Researcher: The target is holo-[acyl-carrier-protein] synthase from Enterobacterales: MGIGTDIIEIKKVAIAICRSGEPLTQRLLTEYERNSIGRIHENYHRVAGFWAAKEAAVKAIGTGFRLGILFHDIEIRHDEYGAPCYFFTGHFSNLLKQKKITQSLLSISHCDHYAVAVAIFN

The starting binder is a nanobody, numbered sequentially along its chain: QVQLQESGGGLVQPGGSLRLSCAASGFTFSDAFMSWVRQAPGEGREWVSSIDNVEGAAYYADSVKGRFTIARDNVKNTLYLLMDSLKSDDTAVYYCARFDFREPSWSWGQGTQVTVSS

Folding the sequences together gives this model.
Amino acid sequence: MGIGTDIIEIKKVAIAICRSGEPLTQRLLTEYERNSIGRIHENYHRVAGFWAAKEAAVKAIGTGFRLGILFHDIEIRHDEYGAPCYFFTGHFSNLLKQKKITQSLLSISHCDHYAVAVAIFN
Amino acid sequence: QVQLQESGGGLVQPGGSLRLSCAASGFTFSDAFMSWVRQAPGEGREWVSSIDNVEGAAYYADSVKGRFTIARDNVKNTLYLLMDSLKSDDTAVYYCARFDFREPSWSWGQGTQVTVSS
Repeated sequence: MGIGTDIIEIKKVAIAICRSGEPLTQRLLTEYERNSIGRIHENYHRVAGFWAAKEAAVKAIGTGFRLGILFHDIEIRHDEYGAPCYFFTGHFSNLLKQKKITQSLLSISHCDHYAVAVAIFN
Repeated sequence: QVQLQESGGGLVQPGGSLRLSCAASGFTFSDAFMSWVRQAPGEGREWVSSIDNVEGAAYYADSVKGRFTIARDNVKNTLYLLMDSLKSDDTAVYYCARFDFREPSWSWGQGTQVTVSS
């Protein structure tokens, strides 16, 4: 069992993306996630939330983005009720199997200035 | 401590070529998301090109696509920008940049001047 949390300042995300353009968002977010968010410049709070969720996941497993684990290995999706959930691929998925983790839980929240995410693995 | 040192700038005629280099230290270069950004006099910084560590994917601004090539040498910890078919609009200070996903923020070098003069 693991738990991870992360908090990201929305303004810092906006500044980083405005100065880097599309490539930074492509590195951070899958095509699915970018389509889900829509216009990035109108939805920096959602970008920050997805980012925090990916950071929370790697904190919960204890690795960070090391050992070949990529941002795209951790995709944020939404269930039939609109609640955020994870879809794992690549090295991160393999690591979860090795650790016999069969359940992943995600919560994301934000205010005007910050986004926070909590990840729980069982 | 992140250190980025650009070199290779200079004066060149329109249609000419230059190769910029950026020597990097203070981080794991082979894992880094790296960019070239330029700033013309009196203008804000304009993104030029980026290169990812995974599969060497390279990205270019529309204004330089087909003329500029970004490359990295993970043995020498050096980022390159090969600039061909230079135009007067390419005149700027060119900065090497590395993104730190943890802060998050960009770290910048001191820049190297490129002047395309007719």

Modeller: Every structure and effect on binding described here comes from computation, not experiment.

Researcher: Binder residues T28 in CDR1 and E55 in CDR2 make no lasting contact with the target. How does T28I+E55R change affinity?

Modeller: It is predicted to raise it, so this mutant becomes the current lead. R55 lies against target R27 and hydrogen-bonds to target H72, and binder V54 also reaches R27. I28 makes no stable contact, which points to the arginine, though the swaps come together and neither can take sole credit.

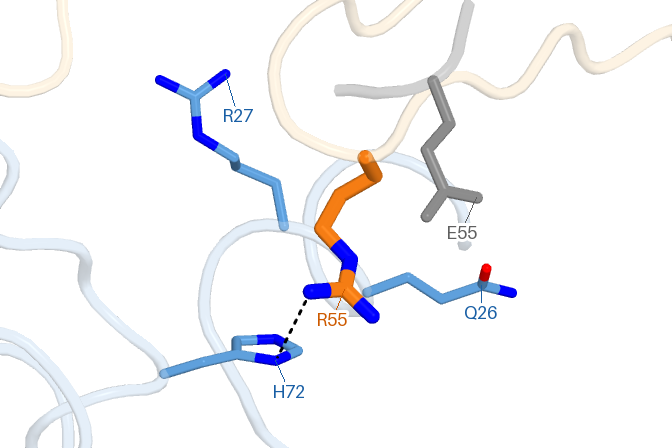
E55R beside target Q26, R27 and H72, with the old side chain gray, the new one orange and target residues blue. Only one of the repeated predictions is pictured each time, with dashes for its possible hydrogen bonds; a bond that most other predictions lack is treated as absent in the text.

Researcher: D52 in CDR2 forms a salt bridge with target R27. Does binding get worse or better with D52A?

Modeller: Worse, according to the prediction. Alanine loses the contact and the nanobody sits differently, suggesting that the charge pair helps position it.

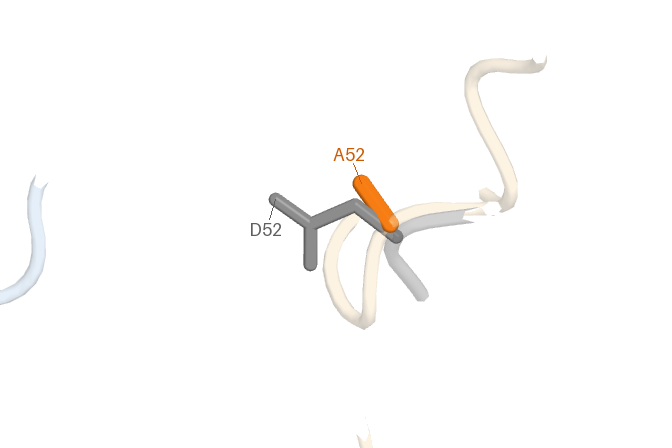
D52A, with the old binder overlaid on the new pose.

Researcher: Y59 in CDR2 rests on target P23 and hydrogen-bonds to Q26. Is binding impaired by Y59W?

Modeller: No, predicted binding is about the same, and the current lead stays. Tryptophan keeps both interactions and also leans on Q26, while binder R55 comes off target R27. Another aromatic hydrogen-bond donor seems adequate in this setting.

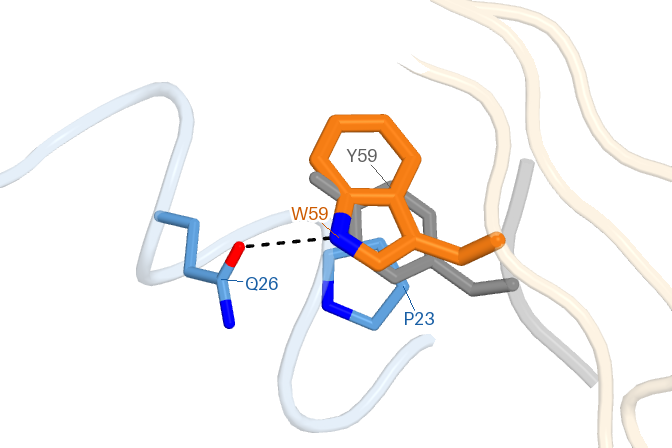
Y59W beside target P23 and Q26.

Researcher: F99 in CDR3 nestles against target A16, L24 and W51. Say what F99L does to the interaction.

Modeller: It greatly loosens the modelled interaction. No reliable pose emerges, so the new contacts are unknown. Leucine is hydrophobic too, but may be too small to fill this patch.

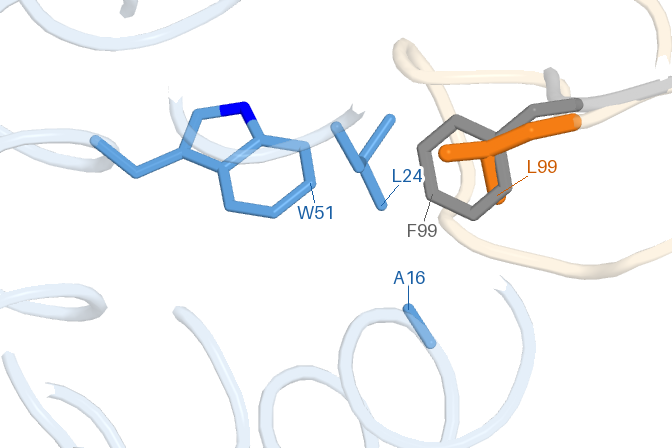
F99L overlaid on the earlier pose, with target A16, L24 and W51.

Researcher: Binder Y59 meets target P23 and Q26, and F99 covers that hydrophobic patch. What does Y59R+F99E do to the strength of the complex?

Modeller: It is predicted to weaken it severely, leaving no dependable pose. Burying a carboxylate among nonpolar groups is a likely cost, but the effects of the swaps cannot be separated.

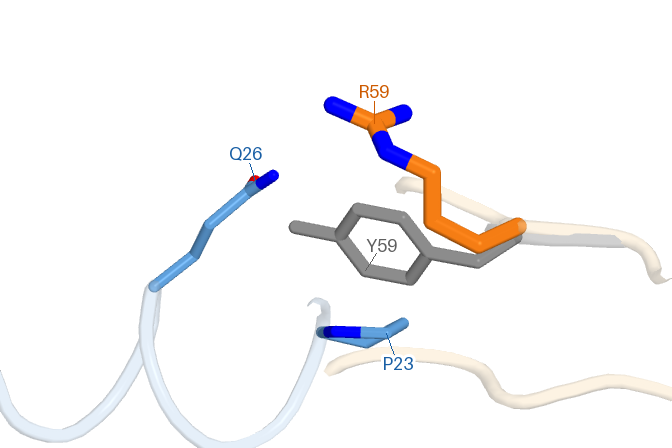
Y59R overlaid on the earlier pose, with target P23 and Q26.

Researcher: F33 in CDR1 sits against target P23, L24 and R27. Does F33M sacrifice binding strength?

Modeller: Yes, much of the computed strength is lost, and the binder cannot be placed with confidence. Flexible methionine probably cannot reproduce the ring's flat, rigid face against this helix.

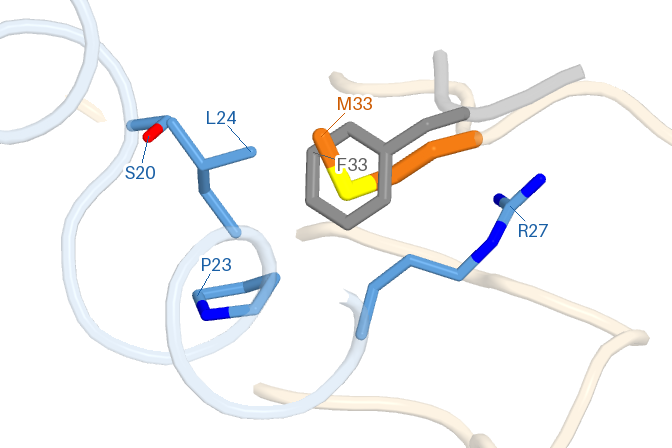
F33M beside target S20, P23, L24 and R27.

Researcher: P104 in CDR3 touches target K12 and W51. How does P104R change affinity?

Modeller: Predicted affinity rises greatly, and this mutant becomes the current lead. Arginine keeps both contacts, reaches target I8 and forms a salt bridge with target D6. Binder E103 gains a backbone hydrogen bond to K12, although binder R55 loses its R27 contact and H72 hydrogen bond. Arginine's long chain seems to cross the nonpolar surface and deliver its charge to D6.

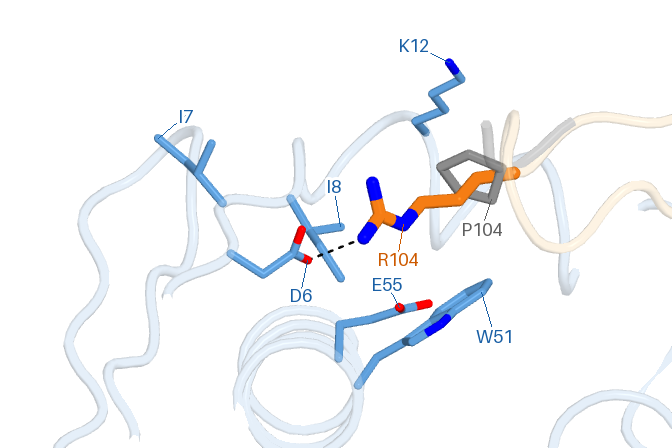
P104R among target D6, I8, K12 and W51.

Researcher: S50 in CDR2 only grazes target S20 and P23. Is binding worse or better with S50Y?

Modeller: Much worse, by prediction. Tyrosine contacts P23 and hydrogen-bonds to target Q26, but binder D31 loses its backbone hydrogen bond to target R27. Despite its added contacts, the ring may crowd the interface.

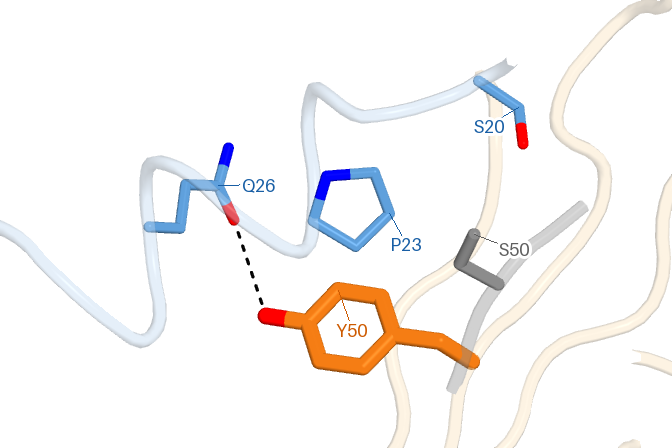
S50Y beside target S20, P23 and Q26.

Researcher: Binder R104 pairs with target D6 and lies along I8, K12 and W51. Is binding impaired by R104L?

Modeller: Yes, predicted binding is badly impaired. Leucine retains K12 and W51 but loses D6 and I8, so it probably lacks both the reach and the charge this site favors.

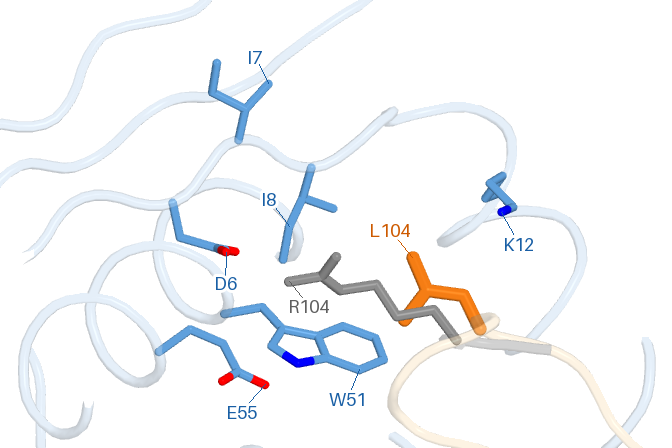
R104L among target D6, I8, K12 and W51.

Researcher: V54 in CDR2 contacts target R27 and L70. Say what V54A does to the interaction.

Modeller: It is expected to loosen it. Alanine loses L70 and only brushes R27, so valine's branches appear to supply useful nonpolar contact.

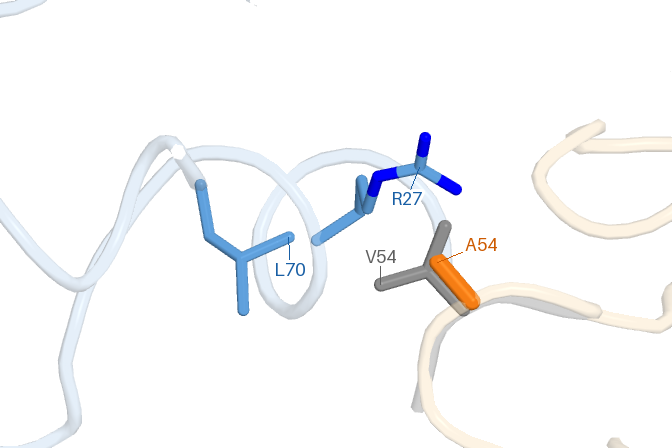
V54A beside target R27 and L70.

Researcher: Back at binder R104, which spans target D6, I8, K12 and W51, what does R104M do to the strength of the complex?

Modeller: It weakens the modelled complex greatly. Methionine keeps I8, K12 and W51 and even adds target V13, but has no salt bridge to D6. That suggests length and packing cannot replace the charge.

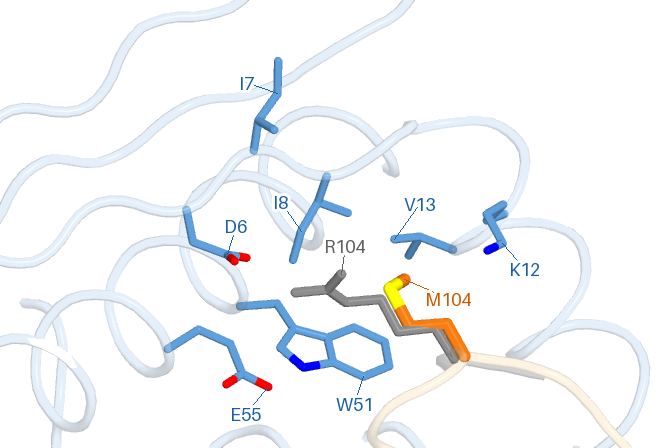
R104M among target D6, I8, K12, V13 and W51.

Researcher: Binder S50 has only glancing contact with target S20 and P23. Does S50G sacrifice binding strength?

Modeller: Yes, the predicted loss is large. Glycine makes no lasting contact, and binder Y59 stops resting against target Q26. With tyrosine also disfavored, serine may be the size that supports its neighbors, though the contacts hardly explain so large an effect.

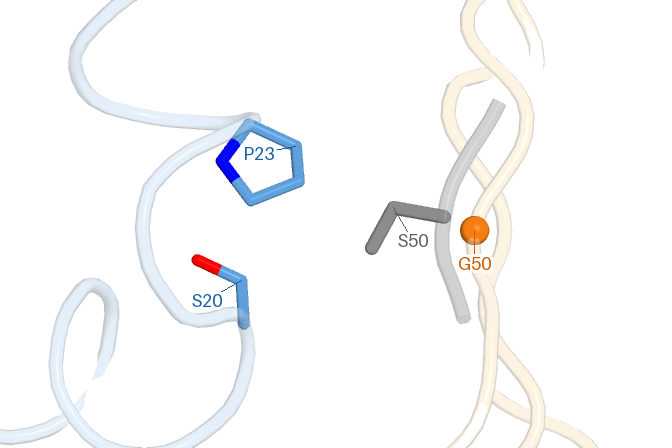
S50G beside target S20 and P23.

Researcher: In the current lead, Y59 lies against target P23 and Q26 and hydrogen-bonds to the latter. How does Y59W change affinity now?

Modeller: It lowers predicted affinity. Tryptophan keeps those contacts, while elsewhere binder D31 loses its bond to target R27 and binder R55 regains one to target H72. The cause is unclear, but a swap that is neutral in one background can cost something in another.

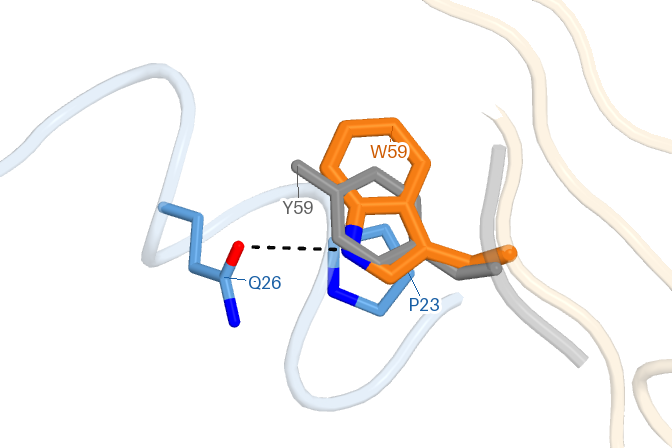
Y59W with target P23 and Q26.

Researcher: S35 in CDR1 just brushes target S20. Does binding get worse or better with S35P?

Modeller: Worse, in the model. Proline has no stable target contact, and CDR3 contacts shift, with binder E103 and R104 both losing target K12. Proline's constrained backbone may disturb the support for that loop.

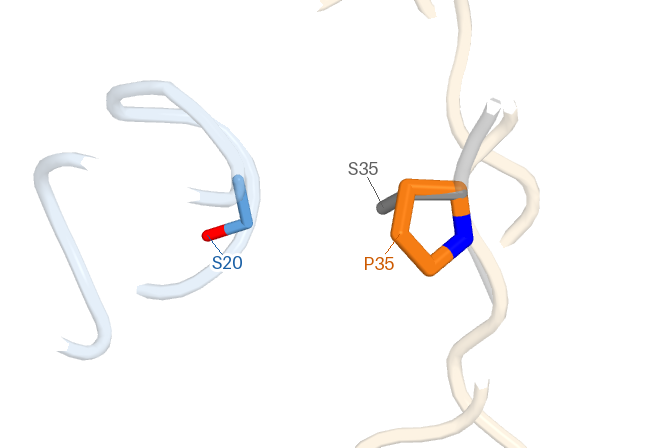
S35P beside target S20.

Researcher: A32 in CDR1 scarcely reaches target R27. Is binding impaired by A32Q?

Modeller: Yes, it is predicted to suffer. Glutamine touches R27 just as lightly, so the contacts offer no explanation.

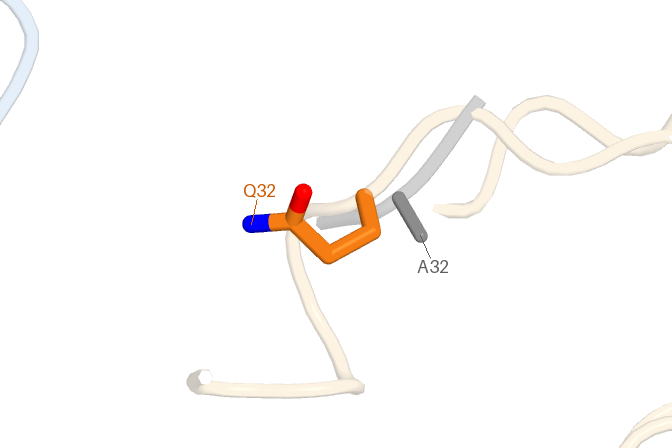
A32Q, with no target residue near enough to draw.

Researcher: Returning to binder F99, against target A16, L24 and W51, say what F99W does to the interaction.

Modeller: It loosens the computed interaction sharply, with no trustworthy pose. Since smaller leucine also fares badly, this patch probably selects for phenylalanine's size and shape.

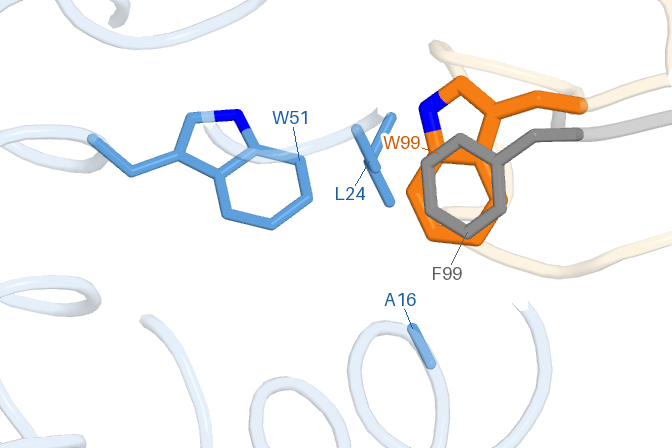
F99W overlaid on the earlier pose, with target A16, L24 and W51.

Researcher: Binder R55 now rests against target Q26 and H72. What does R55A do to the strength of the complex?

Modeller: Predicted strength falls steeply. Alanine holds neither contact, and binder D31 and V54 lose their interactions with target R27. Arginine's reach may steady this whole side of the interface.

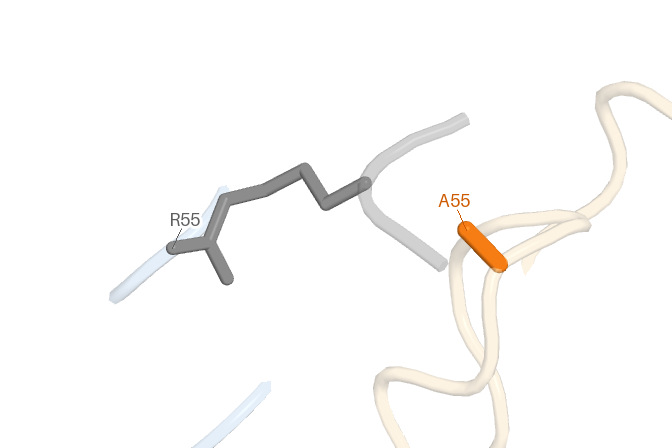
R55A, with the old binder overlaid on the new pose.

Researcher: F101 in CDR3 contacts target L24, R27, L28 and F71, while R104 engages target D6, I8, K12 and W51. Does F101N+R104K sacrifice binding strength?

Modeller: Yes, a great deal of predicted strength. N101 keeps only F71. K104 touches I8 and W51 but pairs with the target's E55 instead of D6. Lost aromatic packing, the relocated salt bridge or both could be responsible.

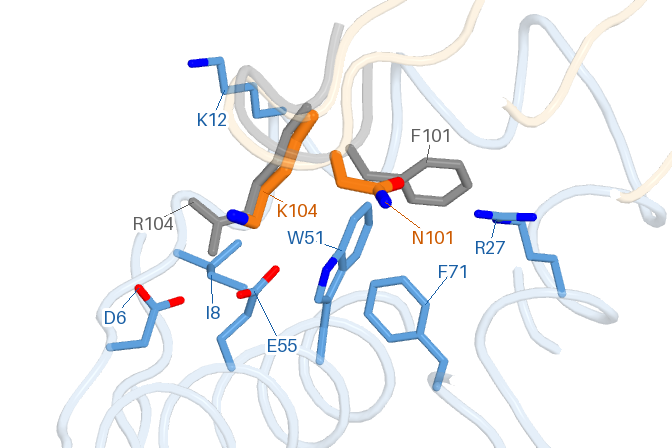
F101N+R104K among target D6, I8, K12, R27, W51, E55 and F71.

Researcher: Which design comes out best overall?

Modeller: The one carrying T28I+E55R+P104R, which has a confidently modelled interface and is predicted to bind far better than the start: QVQLQESGGGLVQPGGSLRLSCAASGFIFSDAFMSWVRQAPGEGREWVSSIDNVRGAAYYADSVKGRFTIARDNVKNTLYLLMDSLKSDDTAVYYCARFDFRERSWSWGQGTQVTVSS

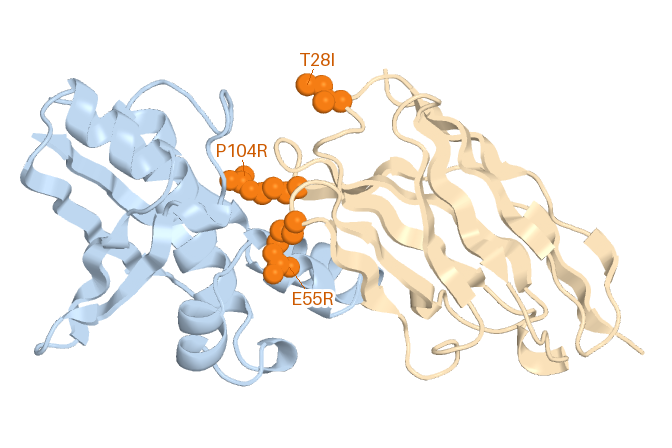
The final complex, with the target pale blue, the binder pale orange and the changed side chains as orange spheres.

Researcher: What does this target want from a binder?

Modeller: The predictions favor phenylalanines at binder positions 33 and 99, covering the helical surface around target A16, P23, L24 and W51. F101 probably belongs to that core, though it is never swapped alone. Around the core, they favor complementary charges, with D52 facing target R27 and R104 reaching target D6. In CDR2, they also prefer a branched V54 against target L70, a long R55 against target Q26 and H72, and Y59 on target P23 and Q26.

They argue against resizing F99, trading the F33 ring for a flexible chain, removing either salt bridge, or trimming positions 54 and 55 to alanine. They also favor keeping the binder's small A32, S35 and S50: a residue that hardly touches the target is not necessarily free to change.